The target was a winged helix-turn-helix transcriptional regulator from Phenylobacterium conjunctum.

Target sequence: MVITMDEQEISLSSTAAFLCASLAEGSRVLGVDPVSTLIILSAMQETDARPRSASALSRQLGLARETARRRVQDLRKAGFLAPPSSDEDGLELIERAEIAALSVMLADLAIQHARTFDGGRPVVDGPAQDTSF

Starting antibody Fv, numbered sequentially along each chain: VH: DVQLQESGPSLVKPSQTLSLTCSVTGDSVTNGWWSWIRKFPGNRLEYMGYVSKKGKTVYNPSLKSRISITRDTSKNQYYLDLNSVTTEDTATYYCANLLKFYWGQGTLVTVSA VL: DIVLTQSPATLSVTPGNSVSLSCRASQSVKAIFHWYQQKSHESPRLLIKYADTLASGIPSRFSGSGSGTDFTLSINSVETEDFGMYFCQQFKSDLLTFGGGTKLEIK

Backbone model:
Amino acid sequence: MVITMDEQEISLSSTAAFLCASLAEGSRVLGVDPVSTLIILSAMQETDARPRSASALSRQLGLARETARRRVQDLRKAGFLAPPSSDEDGLELIERAEIAALSVMLADLAIQHARTFDGGRPVVDGPAQDTSF
Amino acid sequence: DVQLQESGPSLVKPSQTLSLTCSVTGDSVTNGWWSWIRKFPGNRLEYMGYVSKKGKTVYNPSLKSRISITRDTSKNQYYLDLNSVTTEDTATYYCANLLKFYWGQGTLVTVSA
Amino acid sequence: DIVLTQSPATLSVTPGNSVSLSCRASQSVKAIFHWYQQKSHESPRLLIKYADTLASGIPSRFSGSGSGTDFTLSINSVETEDFGMYFCQQFKSDLLTFGGGTKLEIK
């Protein structure tokens, strides 16, 4: 897909806003810092890209290996991640209402972000937007 | 659009079990976080409990020996059973999803001899 | 349990004036804190989500503020359609509670 310079600026602005809102509001809902929110988001992935270890998480998020290890331990203590099993050092989320609320919030943000595009092109004449989350 | 609709008896005798059904359209009961709330005369709201996506139930401690929330995925419904009711259980009962902010219209249940 | 105490219990106001409704938590709560309106014979209607975010379709005369233990719902220039009950709600660690409500009535 080839887009104009104005469309590139709108796409970047809309995408940056979506990423910022997702991280900021997600951190508020979860009651944790943004790094911890990124770790929880990584563990929410339902694809082969989902990290299965602190080392994989470190590579995916660009965290120092010791930082990833310590943050995973902190999230286990806080009741967001399950303890590791004997067979793997997995990153399994514990079922919590805060994570479900995050999922609902992210779905709403993604829909709002998608509405800034039509057929893969950003909407240049910007309609009025409902930004409530 | 998601709609929640309560159904069940409007009158229940003391010591009986109050049983209500919530019929859900536009969403699946398997998505979880489906709850029951009641409003007493005098406008006080009480959260009763919920069922999570994985089927975990969490109940208000004041009700935990009397309450059961279950679901039926084939009918896309979830249920409230409240045992051993007294006149103090007279209220308007709502089914709701408080994470998605969906509410049913409410159904008044009177507990009277 | 986290107790939410709403004050005042009843608030009489002349349309056009502004009001503030208080909700105080017995211990600190996180951002899963919401405000609802309920009119007679209706289901609760979401007004403010996550303490300060206006819900879709709610007029901008409604606003929410606060954190921790003290939360405020403000209504600027009350209209006749605003009369009814107002409830706060919190959810923390599987504990969901409602406030006792504030009745907003015409003076």
């Amino acid at each position: 897909m080839v887009i104009t310079m104005d469309e590139q600026e709108i796409s970047l602005s809309s995408t940056a806003a979506f990423l910022c809102a997702s991280l900021a509001e997600g951190s508020r809902v979860l009651g944790v810092d943004p790094v911890s929110t990124l770790i929880i988001l990584s563990a929410m992935q339902e694809t082969d890209a989902r990290p299965r270890s602190a080392s994989a998480l470190s590579r995916q998020l660009g965290l120092a290996r010791e930082t990833a290890r310590r943050r995973v331990q902190d999230l286990r203590k806080a009741g967001f991640l399950a303890p590791p099993s004997s067979d793997e050092d997995g990153l399994e989320l514990i079922e919590r209402a805060e994570i479900a609320a995050l999922s609902v919030m992210l779905a709403d943000l993604a829909i709002q972000h998608a509405r800034t595009f039509d057929g893969g092109r950003p909407v240049v004449d910007g309609p009025a937007q409902d930004t409530s989350f | 659009d998601v709609q929640l609709q309560e159904s069940g008896p409007s009158l229940v005798k003391p010591s009986q079990t109050l049983s209500l059904t919530c019929s859900v359209t536009g969403d699946s009961v398997t998505n979880g976080w489906w709850s029951w709330i009641r409003k007493f005369p005098g406008n006080r709201l009480e959260y009763m409990g919920y069922v999570s996506k994985k089927g975990k139930t969490v109940y208000n401690p004041s009700l935990k020996s009397r309450i059961s929330i279950t679901r039926d995925t084939s009918k896309n419904q979830y249920y409230l059973d409240l045992n051993s009711v007294t006149t103090e259980d007279t209220a308007t009962y709502y089914c709701a999803n408080l994470l998605k902010f969906y509410w049913g219209q409410g159904t008044l249940v009177t507990v009277s001899a | 349990d986290i107790v939410l105490t709403q004050s005042p219990a009843t608030l009489s106001v002349t349309p056009g004036n502004s009001v503030s409704l208080s909700c105080r938590a017995s211990q600190s709560v996180k951002a899963i804190f919401h405000w609802y309106q309920q009119k007679s014979h209706e289901s609760p209607r979401l007004l403010i989500k996550y303490a300060d975010t206006l819900a879709s379709g709610i007029p901008s005369r409604f606003s929410g503020s606060g954190s921790g233990t003290d939360f405020t719902l403000s209504i600027n220039s009350v209209e006749t359609e605003d009369f009814g009950m107002y409830f706060c709600q919190q959810f923390k660690s599987d504990l969901l509670t409602f406030g006792g409500g504030t009745k907003l009535e015409i003076k």

All structures and binding outcomes described here were predicted by computer, and none came from an experiment.

## Mutant 1: heavy-chain S52D, light-chain S93N

Heavy-chain S52 hydrogen-bonded to target E95, and light-chain S93 used its backbone to bond to target E98. With S52D and S93N, the mutant was predicted to bind more weakly, so the starting design remained the incumbent, the best design so far.

The aspartate put a negative charge beside target E95, which lost its backbone hydrogen bonds from heavy-chain K53 and K54. The asparagine only grazed target R96. Repulsion between the acids was the likeliest cause, although the mutations were not tested separately.

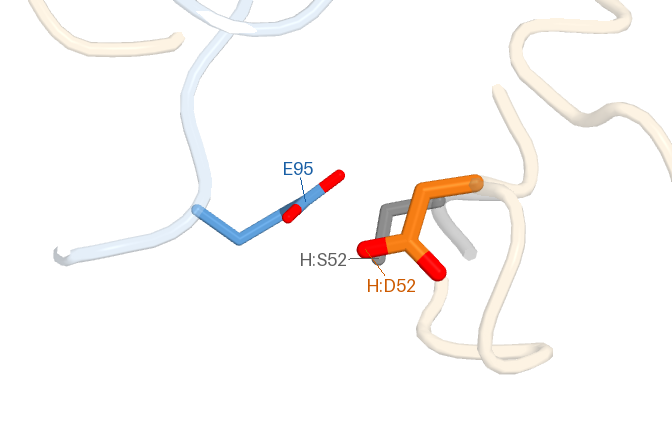
Heavy-chain S52D beside target E95, with the old side chain in gray, the new one in orange and the target in blue. These views use one predicted model apiece and draw its polar contacts as dashes; the discussion ignores those that don't recur across predictions.

## Mutant 2: light-chain A31E and F91V

Light-chain A31 rested against target R28, and light-chain F91 against target A97. A31E and F91V together left computed binding about level, and the incumbent stayed.

The glutamate reached target V29, L30 and E98, though the last shared its charge. The smaller valine kept only faint contact with target A97 and E98. Added contacts, including those of light-chain D94 with target R96 and A97, may have offset the losses.

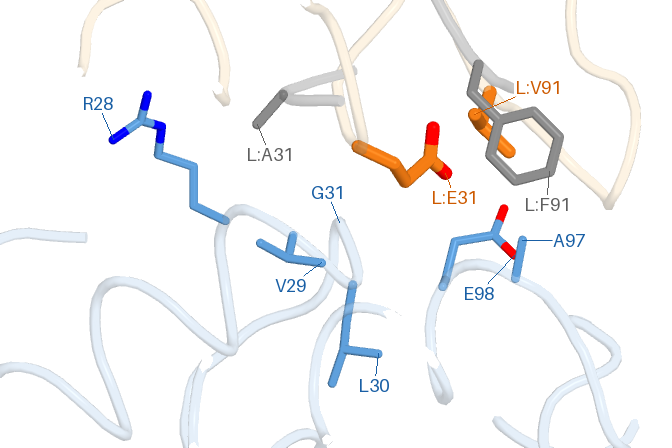
Light-chain A31E and F91V with target R28, V29, L30, A97 and E98.

## Mutant 3: light-chain Y50A

Y50A removed a light-chain ring that lay against target V29 and M105, at a position whose backbone bonded to target R28. The mutation was computed to be unfavorable and was dropped.

Alanine retained only a glancing contact with target R28. Because this was a single mutation, it showed that the tyrosine side chain mattered in the model, probably by covering the two hydrophobic target residues.

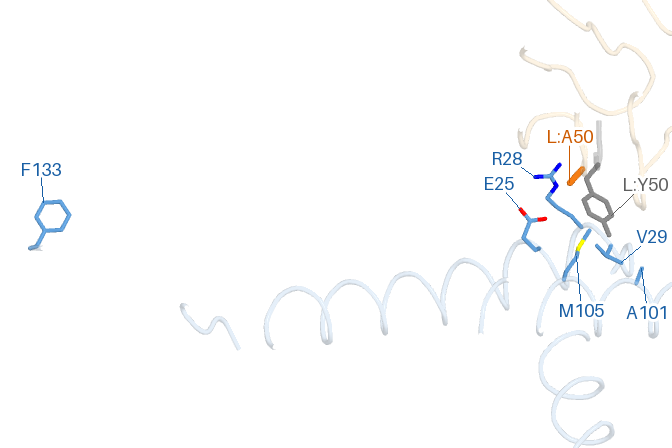
Light-chain Y50A facing target R28, V29 and M105.

## Mutant 4: light-chain I32D and K49P

Light-chain I32 contacted target V29 and E98, while light-chain K49, in the framework, just reached target D108. The mutant carrying I32D and K49P came out behind the incumbent in the prediction.

The aspartate still met target V29 but brought its charge close to target E98, and the proline touched target F133. An acid in a partly hydrophobic spot beside another acid was plausibly costly. Proline, which restricts the backbone, could also have contributed.

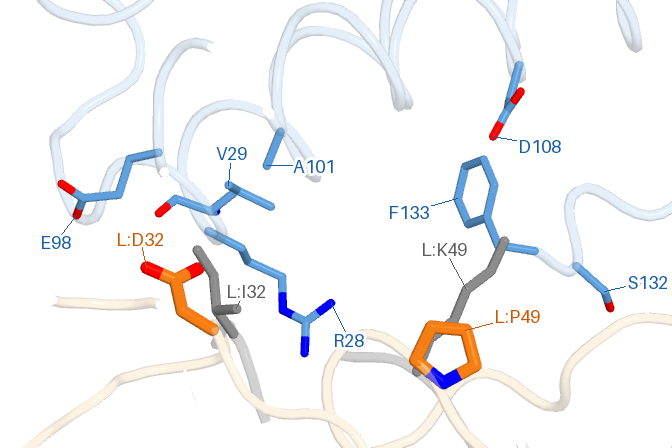
Light-chain I32D and K49P with target V29, E98, D108 and F133.

## Mutant 5: light-chain S56G

Light-chain S56 had no lasting contact with the target. Removing its side chain with S56G made no appreciable difference to predicted binding, and the mutation was not kept.

Glycine did not engage the target either, which suggested that the serine had contributed little.

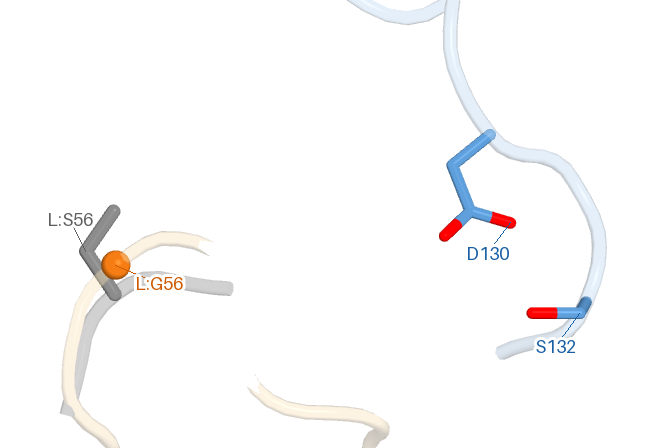
Light-chain S56G with target D130 and S132.

## Mutant 6: light-chain Y50F

Y50F took only the hydroxyl from the light-chain tyrosine that covered target V29 and M105. The prediction put this mutant on a par with the incumbent, which kept its tyrosine.

Phenylalanine preserved both contacts and the backbone hydrogen bond to target R28. Read alongside Y50A, this pointed to the ring as the useful part and the hydroxyl as dispensable.

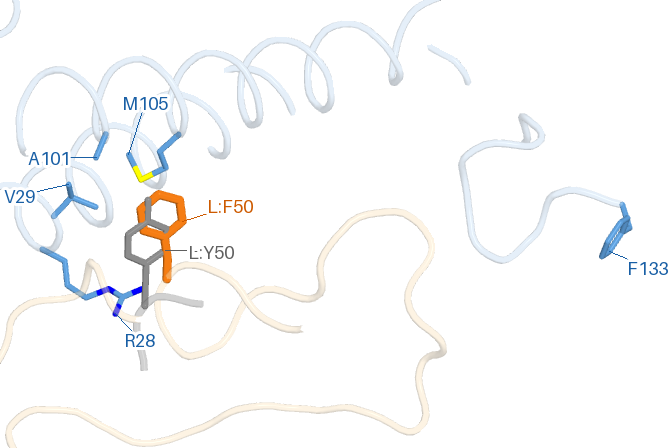
Light-chain Y50F near target R28, V29 and M105.

## Mutant 7: light-chain K30H

Light-chain K30 made only a marginal contact with target G31. With K30H, the mutant was predicted to bind more tightly, and it became the incumbent.

Histidine settled against target L30 and G31, where a helix gave way to a loop. Glycine leaves the backbone exposed, and a compact, flat ring probably fitted that surface better than a long, flexible lysine.

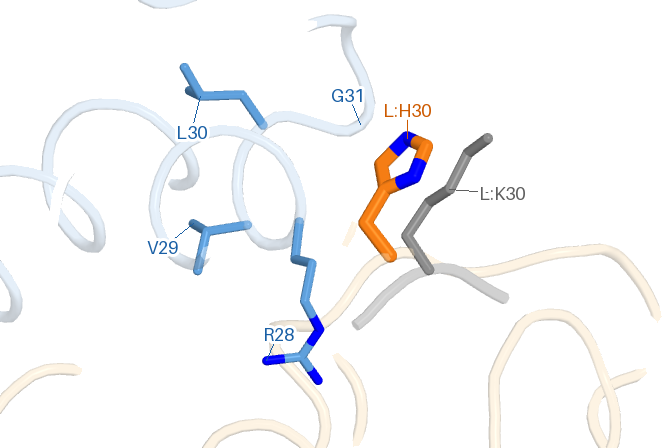
Light-chain K30H beside target L30 and G31.

## Mutant 8: heavy-chain W33L, light-chain S56Y

Heavy-chain W33 spanned target E95, R96, A97 and A100, whereas light-chain S56 had no stable partner. When W33L and S56Y were introduced, the modelled interface deteriorated, and neither was retained.

Leucine reached the two alanines but lost the target's loop residues E95 and R96. The new tyrosine found target S132. Most likely, tryptophan's broad ring had bridged loop and helix in a way that this peripheral contact could not replace.

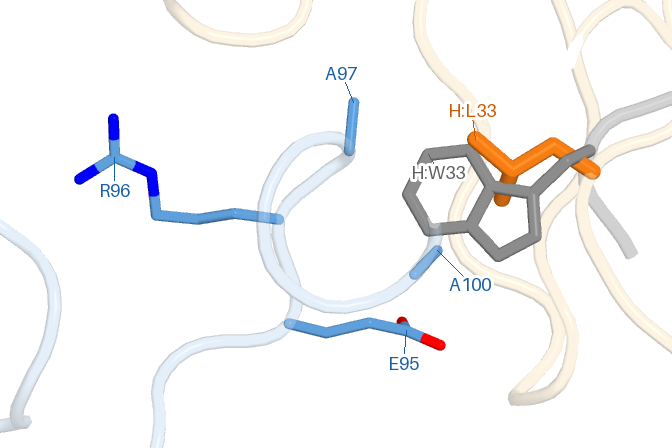
Heavy-chain W33L with target E95, R96, A97 and A100.

## Mutant 9: light-chain Y50Q and F91Y

In the incumbent, light-chain Y50 bonded to target R28 and touched target V29, M105 and F133, while light-chain F91 lay on target A97. After Y50Q and F91Y, computed binding went down sharply, and the pair was discarded.

Glutamine held on to target M105 alone, while the new tyrosine still met target A97. Losing the ring at light-chain position 50 fitted the alanine result, but the hydroxyl added at position 91 might have carried its own cost.

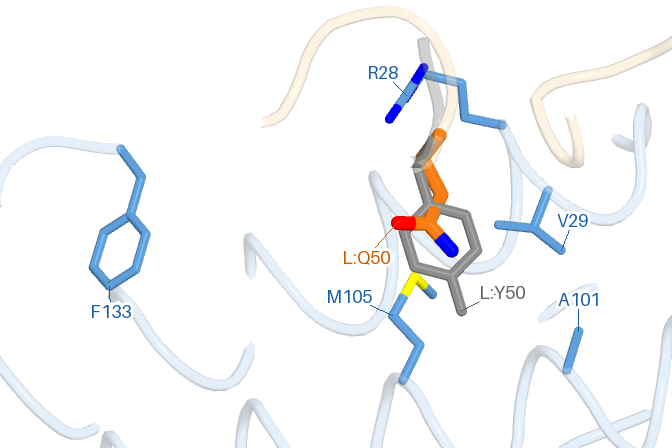
Light-chain Y50Q with target R28, V29, M105 and F133.

## Mutant 10: heavy-chain L99Q

Heavy-chain L99 sat against target A100. L99Q, which substituted a polar side chain of similar size, came out far behind the incumbent in the prediction.

Glutamine still touched target A100, and target E95 exchanged a bond with heavy-chain K53 for one with heavy-chain K56, so the contacts did not explain such a large drop. One possibility was that the amide gave up water against a nonpolar surface without gaining hydrogen bonds in return.

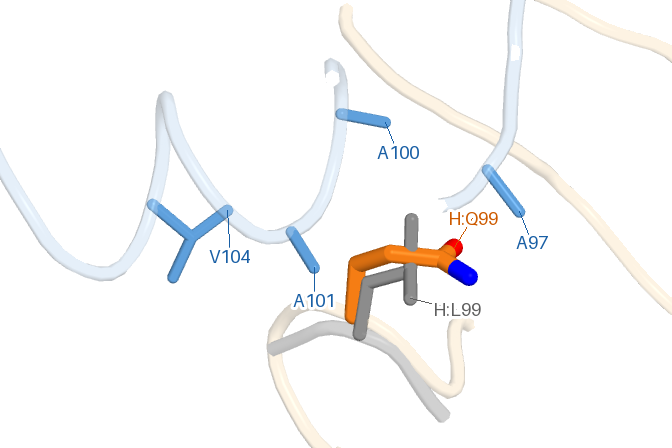
Heavy-chain L99Q near target A97, A100, A101 and V104.

## Mutant 11: heavy-chain K53L and K54Y

Heavy-chain K53 and K54 both offered backbone hydrogen bonds to target E95, and K54 also leaned against it. The combination of K53L and K54Y was computed to be unfavorable, leaving the incumbent in place.

Tyrosine stayed in contact with target E95 and leucine scarcely reached it, but both hydrogen bonds were gone. Side chains can influence backbone bonds by shaping a loop, and removing two positive charges may also have reduced attraction to the glutamate.

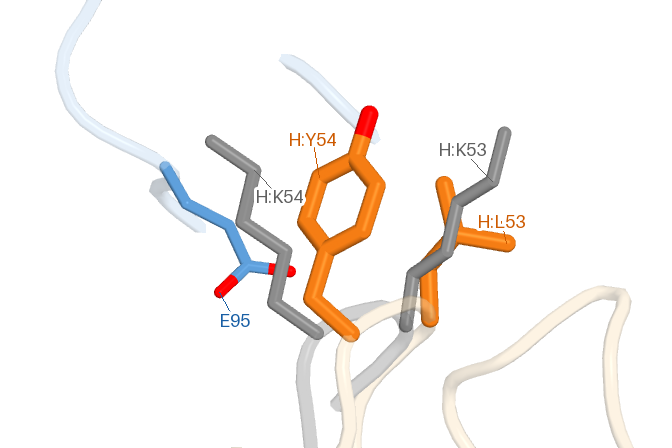
Heavy-chain K53L and K54Y beside target E95.

## Mutant 12: light-chain Y50I and K92Y

Y50I replaced the light-chain ring lying on target V29, M105 and F133, and K92Y replaced a light-chain lysine that brushed target E98. This mutant was predicted to bind more weakly and was set aside.

Isoleucine kept the bond to target R28 but lost target V29 and M105, while the new tyrosine made only faint contacts. The antibody also shifted on the target, separating light-chain H30 from target G31. Hydrophobicity alone seemed not to replace the ring, though K92Y may have shared the blame.

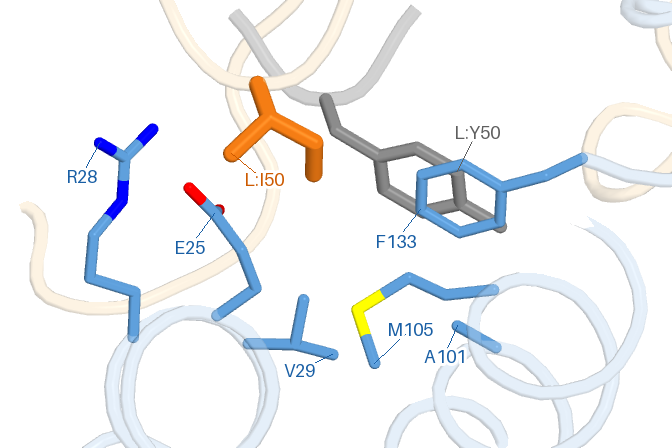
Light-chain Y50I with target R28, V29, M105 and F133.

## Mutant 13: heavy-chain S52M and L99V

Heavy-chain S52 hydrogen-bonded to target E95, and heavy-chain L99 contacted target A100. With S52M and L99V, predicted binding was essentially unchanged, so the incumbent stood.

Methionine lay against target E95 without the hydrogen bond, and valine touched target A100 and V104. The effects could have cancelled, but the contrast with L99Q suggested that nonpolar character mattered more than exact shape at heavy-chain position 99.

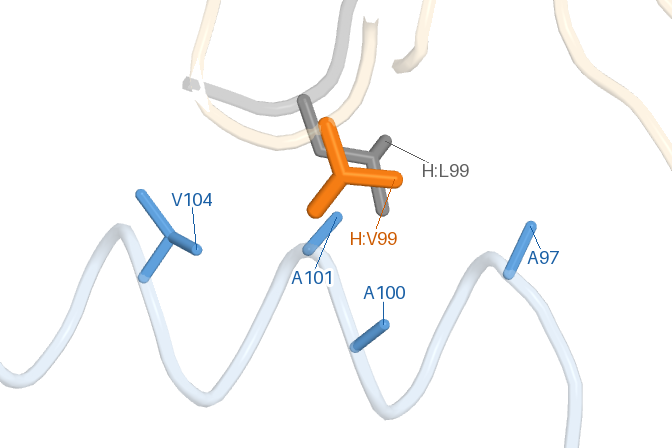
Heavy-chain L99V facing target A100 and V104.

## Mutant 14: light-chain I32L and S93D

Light-chain I32 touched target V29, E98 and A101, and light-chain S93 made a backbone bond to target E98. With I32L and S93D the modelled interface improved, and both passed into the new incumbent.

Leucine kept contact with target V29 and E98. Aspartate preserved the backbone bond and added a salt bridge to target R96, despite lying near the like charge of target E98. That positive partner, which I32D had lacked, offered a plausible explanation, but neither mutation was tested alone.

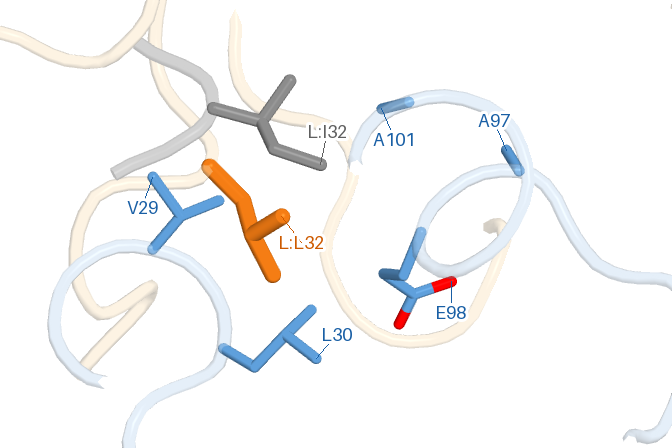
Light-chain I32L among target V29, E98 and A101.

## Mutant 15: light-chain D52N and L96F

Light-chain D52 formed a salt bridge with target R28 but also sat near the acidic target E25. Light-chain L96 made no consistent contact. D52N and L96F came out ahead in the prediction and were carried forward.

Asparagine hydrogen-bonded to target R28 with no charge to repel target E25, and phenylalanine reached target A97. Light-chain D94 also gained a backbone bond to target E98. Relief of repulsion, fuller packing or both could have outweighed the lost salt bridge.

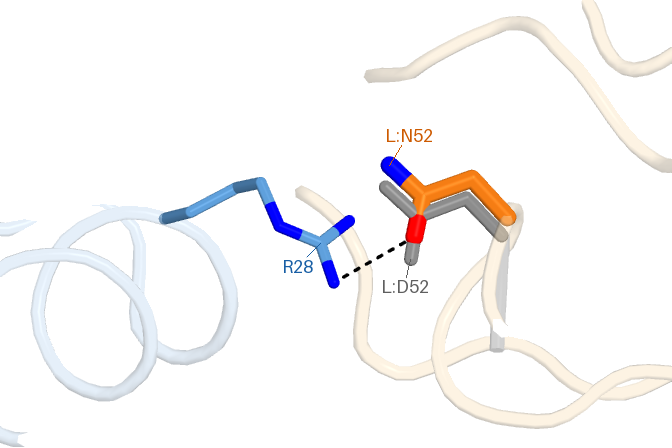
Light-chain D52N beside target R28.

## Mutant 16: heavy-chain K54N, light-chain Y50Q

Heavy-chain K54 touched target E95 and bonded to it through the backbone, while light-chain Y50 covered target V29 and M105. Computed binding went down with K54N and Y50Q, and the incumbent was retained.

Asparagine added a hydrogen bond to target E95, although heavy-chain K56 lost its own. Glutamine kept the backbone bond to target R28 but neither hydrophobic contact. The missing ring was again the likeliest cause, with the lost positive charge a possible contributor.

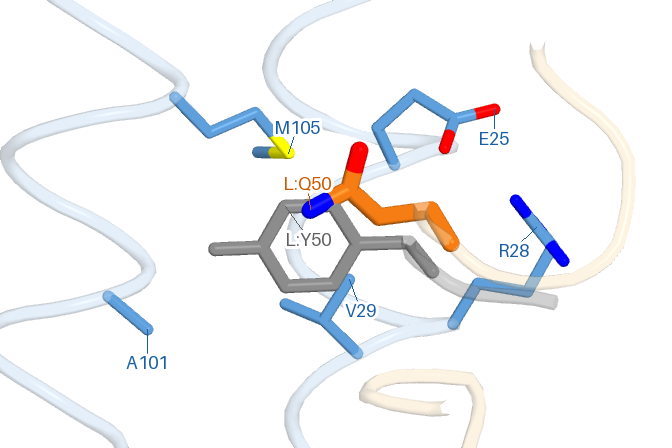
Light-chain Y50Q near target R28, V29 and M105.

## The best design

The best design was mutant 15, which carried light-chain K30H, I32L, D52N, S93D and L96F with an unchanged heavy chain. It was predicted to bind far more tightly than the starting design, and its interface was modelled with confidence.

Final sequence: VH: DVQLQESGPSLVKPSQTLSLTCSVTGDSVTNGWWSWIRKFPGNRLEYMGYVSKKGKTVYNPSLKSRISITRDTSKNQYYLDLNSVTTEDTATYYCANLLKFYWGQGTLVTVSA VL: DIVLTQSPATLSVTPGNSVSLSCRASQSVHALFHWYQQKSHESPRLLIKYANTLASGIPSRFSGSGSGTDFTLSINSVETEDFGMYFCQQFKDDLFTFGGGTKLEIK

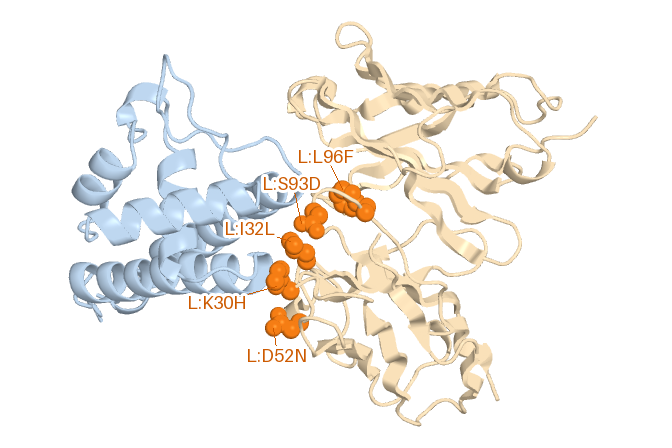
The final complex, with the target in pale blue, the antibody in pale orange and the side chains that differ from the start as orange spheres.

## What the predictions favored

On the target's helices, the predictions favored nonpolar cover. The clearest cases were an aromatic ring at light-chain position 50, over target V29 and M105, and an aliphatic side chain at heavy-chain position 99, against target A100. Light-chain H30 helped beside target L30 and G31. Paired mutations gave less direct support to heavy-chain W33 across target E95, R96, A97 and A100, and to light-chain L32 and F96 against target V29 and A97, respectively.

Around the target's charges, the neighbors mattered. The favored design held target E95 with hydrogen bonds from heavy-chain S52, K53, K54 and K56. It met target R96 with the acidic light-chain D93, but met target R28, where target E25 was also close, with the neutral light-chain N52.

The predictions argued against losing the ring at light-chain position 50 or placing glutamine at heavy-chain position 99. With less certainty, they also disfavored shrinking heavy-chain W33, removing the lysines around target E95, and setting an acid at heavy-chain position 52 or light-chain position 32, where it faced a target glutamate with no compensating salt bridge.